Designing a minibinder against a bacterial CoA transferase

A lone tryptophan marks the binding site on this bacterial CoA transferase, amid a surface of helices, strands and loops.

The target sequence is: MLPLSGVTVVALEQAVAAPFATRQLADLGARVIKVERPGAGDFARDYDRTVHGESSYFVWLNRGKESIELDIKSAADRAVLDAIIDRVDVLVQNLTPGAVERLGLDAVTLRERRPVPPASIAGQEAPMGAVPRLGEHNDLLRAEFLAPRDVVGR

The starting 65-residue minibinder is: GLEDVEKLAKKNPNLKATFVNVSEKFLPKLKKIIKIFPEAIEIFKKMSGDDDADDLFISIFFRRQ

Here is the predicted structure of the unmutated complex.
């Protein structure tokens, strides 16, 4: 059992410093869900093409993560993000100052929201730190975090 | 306790950490998480040579009962 097994992290992160930190969390057994811009993804994906057409920065910084494309200004995608935030243990973000408040993702606003217990996924080990393709986990994460709560006959 | 974790977070001005309803059972994992972020920030500052890059400022919100 790794030191951070059972910890789930959602990361609104780009570039280097935050992704480096959250990759280390993934290395220690945390589940890291990386939220990326639709279409373009993390800026780091375009820093170079050194590793078989992929950015060496992106590969090094993001192995072992799940990737979901969310436009956090879209109401539909914001609902998905909110469902994730309410079920994880840790939110990491490196948005510009002021942006987090405008999006209602600041500590004061989040403190008022009630957490929802996560589905039990604790203890599952990821295989060797795979590098996620942009949006590789779009459908899987939407299915997991938007699963109906009051399904009759299901 | 939590005061020790808060001191660790405050050592780096690029890190803002908020703790909401954090149980004592989570504290060992929280301490490990908090140590990683200041270290990562300092490594990247040295690598980039740019102490004020926007992506060096990180907020963390912890919530686990």
């Amino acid at each position: 059992m790794l030191p951070l097994s059972g910890v789930t992290v959602v990361a609104l992160e780009q570039a280097v410093a935050a992704p480096f930190a959250t990759r280390q969390l993934a290395d220690l057994g945390a589940r890291v869900i990386k939220v990326e811009r639709p279409g373009a993804g993390d800026f780091a994906r375009d820093y170079d093409r050194t590793v078989h057409g992929e950015s060496s920065y992106f590969v090094w910084l993001n192995r072992g993560k799940e990737s979901i494309e969310l436009d956090i200004k879209s109401a539909a995608d914001r609902a998905v993000l909110d469902a994730i935030i309410d079920r994880v243990d840790v939110l990491v973000q490196n948005l510009t100052p002021g942006a987090v408040e405008r999006l209602g993702l600041d500590a004061v606003t989040l403190r008022e929201r009630r957490p929802v217990p996560p589905a039990s996924i604790a203890g599952q080990e990821a295989p060797m730190g795979a590098v996620p393709r942009l949006g590789e986990h779009n459908d899987l994460l939407r299915a997991e975090f938007l699963a109906p709560r009051d399904v009759v006959g299901r | 306790g939590l005061e020790d974790v808060e001191k660790l977070a405050k050592k780096n001005p690029n890190l803002k950490a908020t703790f909401v309803n954090v149980s004592e059972k989570f504290l060992p994992k929280l301490k490990k998480i908090i140590k990683i972020f200041p270290e990562a920030i300092e490594i990247f500052k040295k690598m980039s040579g740019d102490d004020d890059a926007d992506d060096l400022f990180i907020s963390i919100f912890f919530r686990r009962q």

All structures here are models, so every effect on binding is a prediction rather than a measurement. Each variant edits the incumbent, the best binder so far, and is compared with it.

1. What does K32->W do in the binder's second helix? It is predicted to impair binding. The tryptophan keeps the lysine's contacts with target P3 and L4 and adds L28, but binder I36 loses target A21. The bulky ring may nudge the helix out of place.

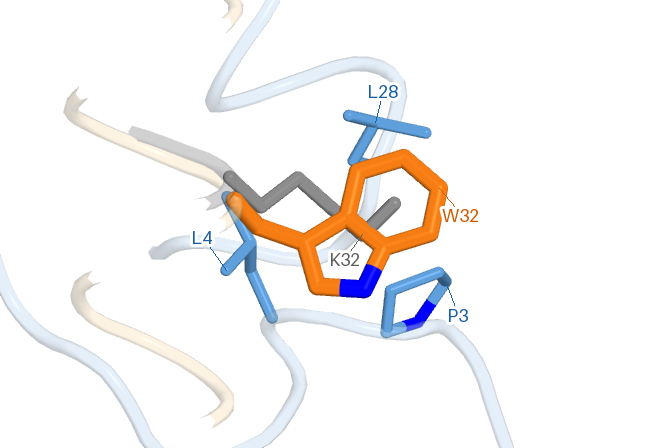
K32->W beside target P3, L4 and L28, with the old side chain gray, the new one orange and target residues blue. Dashes in these pictures mark polar contacts in a single prediction; some don't hold up in repeat predictions, and the text doesn't count them.

2. How does K32->G/F37->D/F44->I fare, all in that helix? The modelled interaction gets much weaker, and no reliable pose emerges. Binder K32 loses its side chain, F44 its ring against target V16 and A17, and F37 becomes a charge facing nonpolar target A21, L25 and V92. Any of these could contribute.

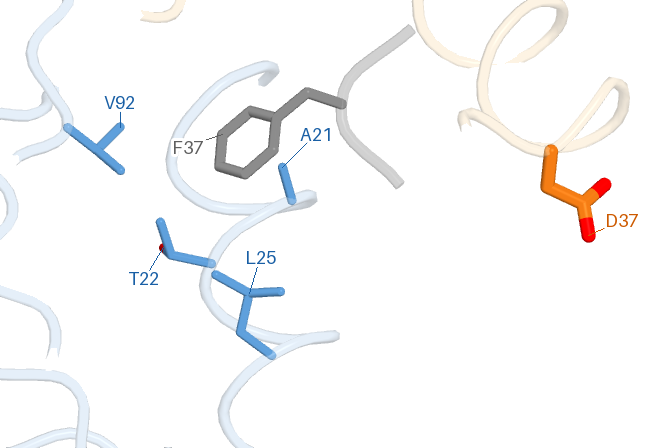
F37->D near target A21, L25 and V92, laid onto the earlier pose.

3. What about F37->V alone? This variant underperforms in silico. Valine still touches target A21 but falls short of L25 and V92, suggesting that this hollow needs a large nonpolar side chain.

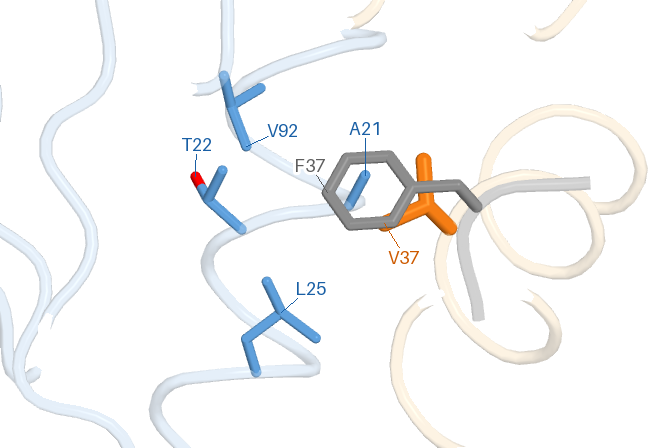
F37->V with target A21, T22, L25 and V92.

4. What follows from D55->F, in a binder loop? It is expected to reduce affinity sharply, leaving the binder's placement uncertain. The aspartate only grazes target N94, so contacts explain little; it may help shape the loop.

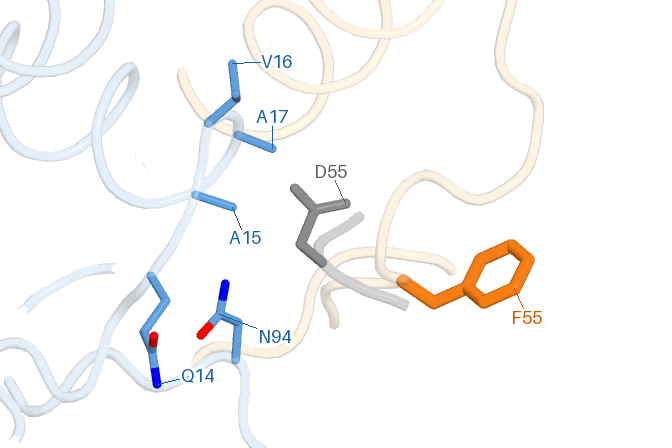
D55->F near target A15, V16 and N94, laid onto the earlier pose.

5. And K29->V/F44->W/D55->Y? Together they are predicted to impair binding severely. The pose shifts. Binder V29 keeps target L4 but lacks the lysine's V7 contact and hydrogen bond to the S5 backbone. Binder W44 holds target V16 but not A17, and Y55 finds no steady partner. New contacts elsewhere, including binder I43 with target W60, apparently cannot compensate.

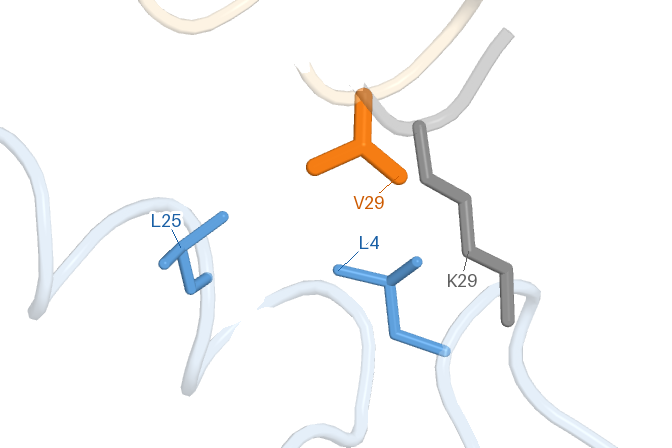
K29->V near target L4 and L25, with the old binder laid onto the new pose.

6. Does M47->S, in the second helix, matter? The modelled interaction becomes far weaker, with no dependable pose. The methionine has no steady target contact, so the interface offers no explanation. Perhaps it supports the binder's own fold.

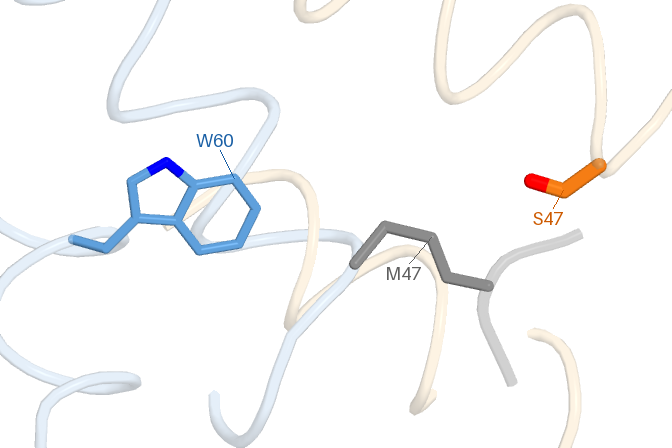
M47->S near target W60, laid onto the earlier pose.

7. Where does A40->L/D55->I/S59->I lead? It underperforms badly in silico and cannot be placed with confidence. In the incumbent, A40 sits against target F20 and A21, where leucine may be too large. Binder S59 hydrogen-bonds to target Q93 through both backbone and side chain, and isoleucine lacks the hydroxyl. The loop edit further blurs the cause.

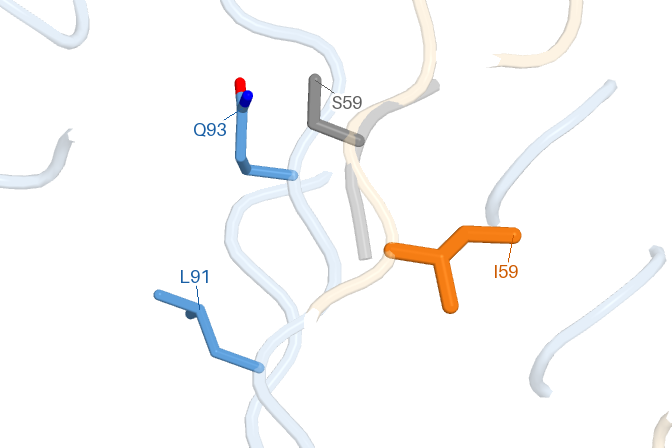
S59->I beside target L91 and Q93, laid onto the earlier pose.

8. What is the effect of F19->Y, in the binder's first strand? Predicted binding is essentially unchanged, and the incumbent stays. Either ring merely brushes target R111, although binder F61 now packs against that arginine.

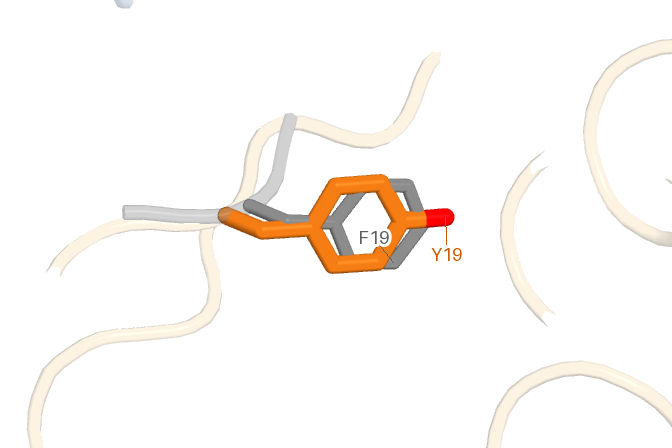
F19->Y, with no target residue close enough to draw.

9. How does the binder take I33->V/F61->K/R64->I? Affinity is expected to fall steeply, and the model finds no convincing pose. The edits shorten binder I33 against target L4 and L25, put a charge where F61 meets target A107 and L110, and remove R64's salt bridge to target D89. Their separate costs are unknown.

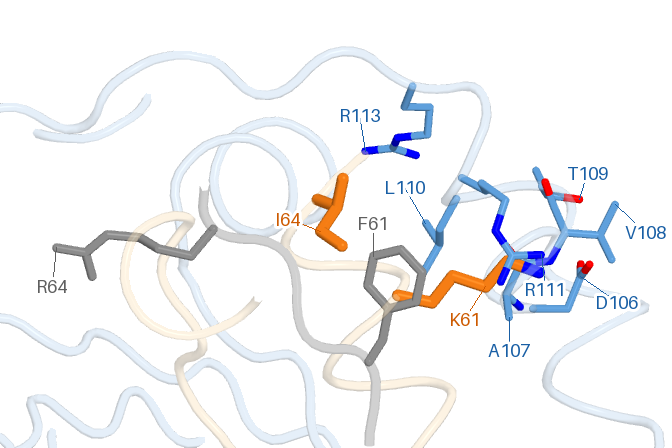
F61->K/R64->I near target A107, L110 and R111, laid onto the earlier pose.

10. What happens with K32->Y/I33->L/I58->A? The modelled interaction gets much weaker as the pose moves. Binder Y32 keeps only target P3, L33 trades target L4 and L25 for V90, and A58, in the second strand, no longer reaches target A17 and A18. The nonpolar fit seems to loosen along both helix and strand.

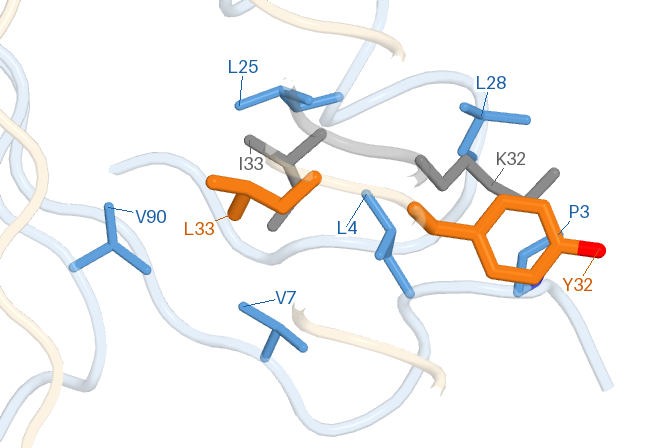
K32->Y/I33->L among target P3, L4, L25 and V90.

11. What of I43->P/I58->Y/F61->V? This set is predicted to impair binding greatly, and yields no trustworthy pose. Proline may distort the helix where binder I43 meets target F20, tyrosine may crowd target A17 and A18, and valine offers target A107 and L110 less surface.

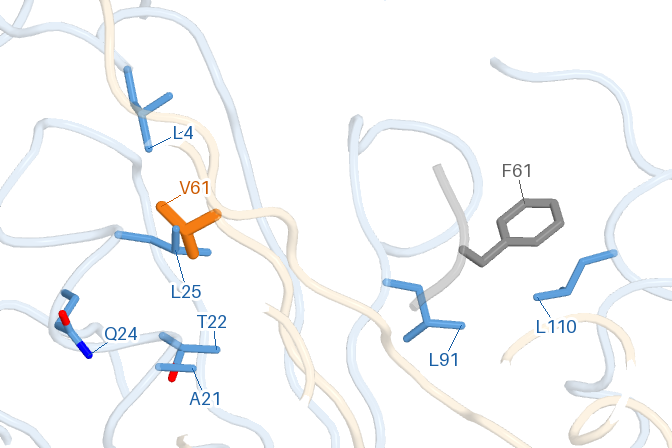
F61->V near target L91 and L110, laid onto the earlier pose.

12. How does A53->P/D55->H/I58->T compare? In silico it underperforms by a wide margin. The pose shifts, and none of the new residues holds a steady target contact. Losing binder I58's packing on target A17 and A18 is a plausible cause, as is a reshaped loop.

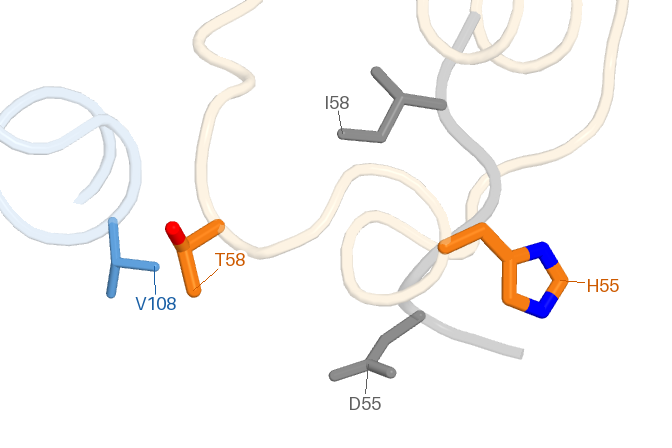
D55->H/I58->T with target V108, the old binder laid onto the new pose.

13. What comes of F19->D/I33->Y/S59->Y? A large drop in affinity is expected, with no credible pose. Binder F19 has little target contact to lose, but the tyrosines may be too bulky where I33 meets target L4 and L25 and where S59 bonds to target Q93.

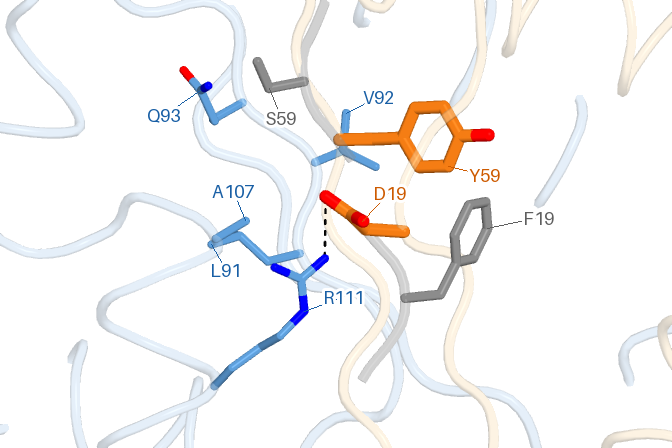
F19->D/S59->Y near target L91, Q93 and R111.

14. What does P38->S do in the second helix? It is predicted to improve binding, and becomes the incumbent. Neither residue steadily touches the target, but binder F44 gains a contact with target F20. Serine restores the backbone NH that proline lacks, which may let the helix settle better.

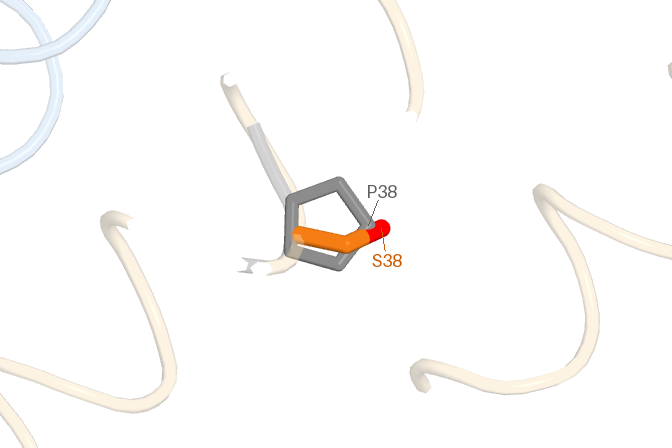
P38->S, with no target residue near enough to draw.

15. How does T18->D/V20->D/E42->N fare on top of that? The modelled interaction gets stronger, and all three edits carry forward. In the first strand, binder D18 keeps the contact with target A107 and adds a salt bridge to R111. Binder D20 packs on that arginine as valine did, and the F19 backbone now hydrogen-bonds to it. Binder N42, like the glutamate, has no steady target contact. Charge pairing is a likely reason, though no edit is tested alone.

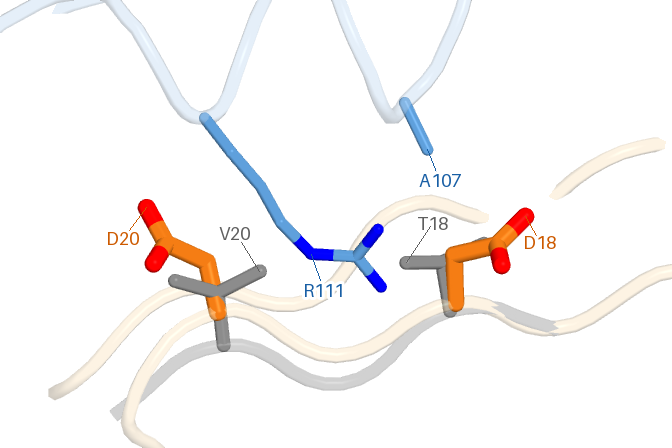
T18->D/V20->D beside target A107 and R111.

16. What about Q65->N, at the binder's C-terminus? It performs about equally in silico, so the incumbent stands. Asparagine keeps the hydrogen bond to the target's G6 backbone and the packing on D89. An added hydrogen bond to D89 brings no evident benefit.

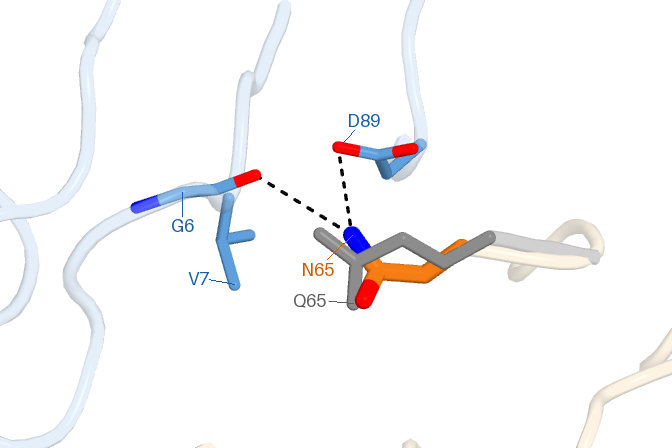
Q65->N with target G6, V7 and D89.

The best design is variant 15, carrying T18->D/V20->D/P38->S/E42->N. It is predicted to bind far better than the start, with a confidently modelled interface.

Its sequence is: GLEDVEKLAKKNPNLKADFDNVSEKFLPKLKKIIKIFSEAINIFKKMSGDDDADDLFISIFFRRQ

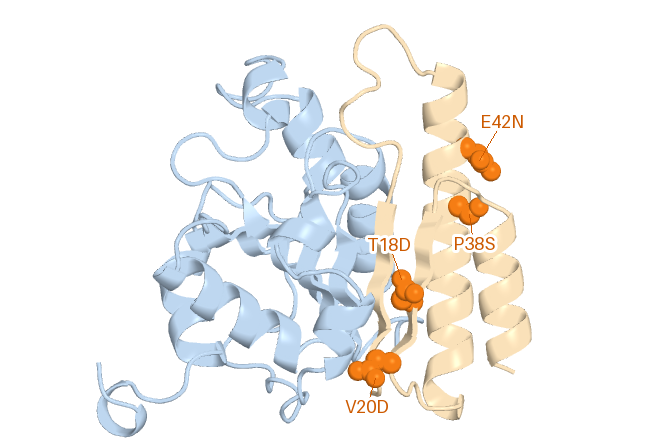
The final complex, with the target pale blue, the binder pale orange and side chains that differ from the start as orange spheres.

What does this target want from a binder? The predictions favor a nonpolar helix face over target L4, V16, A17, F20, A21 and L25, built from binder I33, I36, a small A40, and phenylalanines at 37 and 44. Lysines at binder 29 and 32 cover the target's N-terminal loop.

They also favor a strand in which binder S59, F61 and R63 pair backbones with target Q93, L91 and D89. Nonpolar I58 covers target A17 and A18, aromatic F61 covers A107 and L110, and R63 forms a salt bridge with D86. Acidic residues at binder 18 and 20 appear to suit target R111, and serine is preferred to proline at binder 38.

The models argue against shrinking binder F37, putting tryptophan at 32, or swapping M47 for serine or D55 for phenylalanine, even though those last two positions hardly meet the target. Warnings about other positions rest on combined edits and are less certain.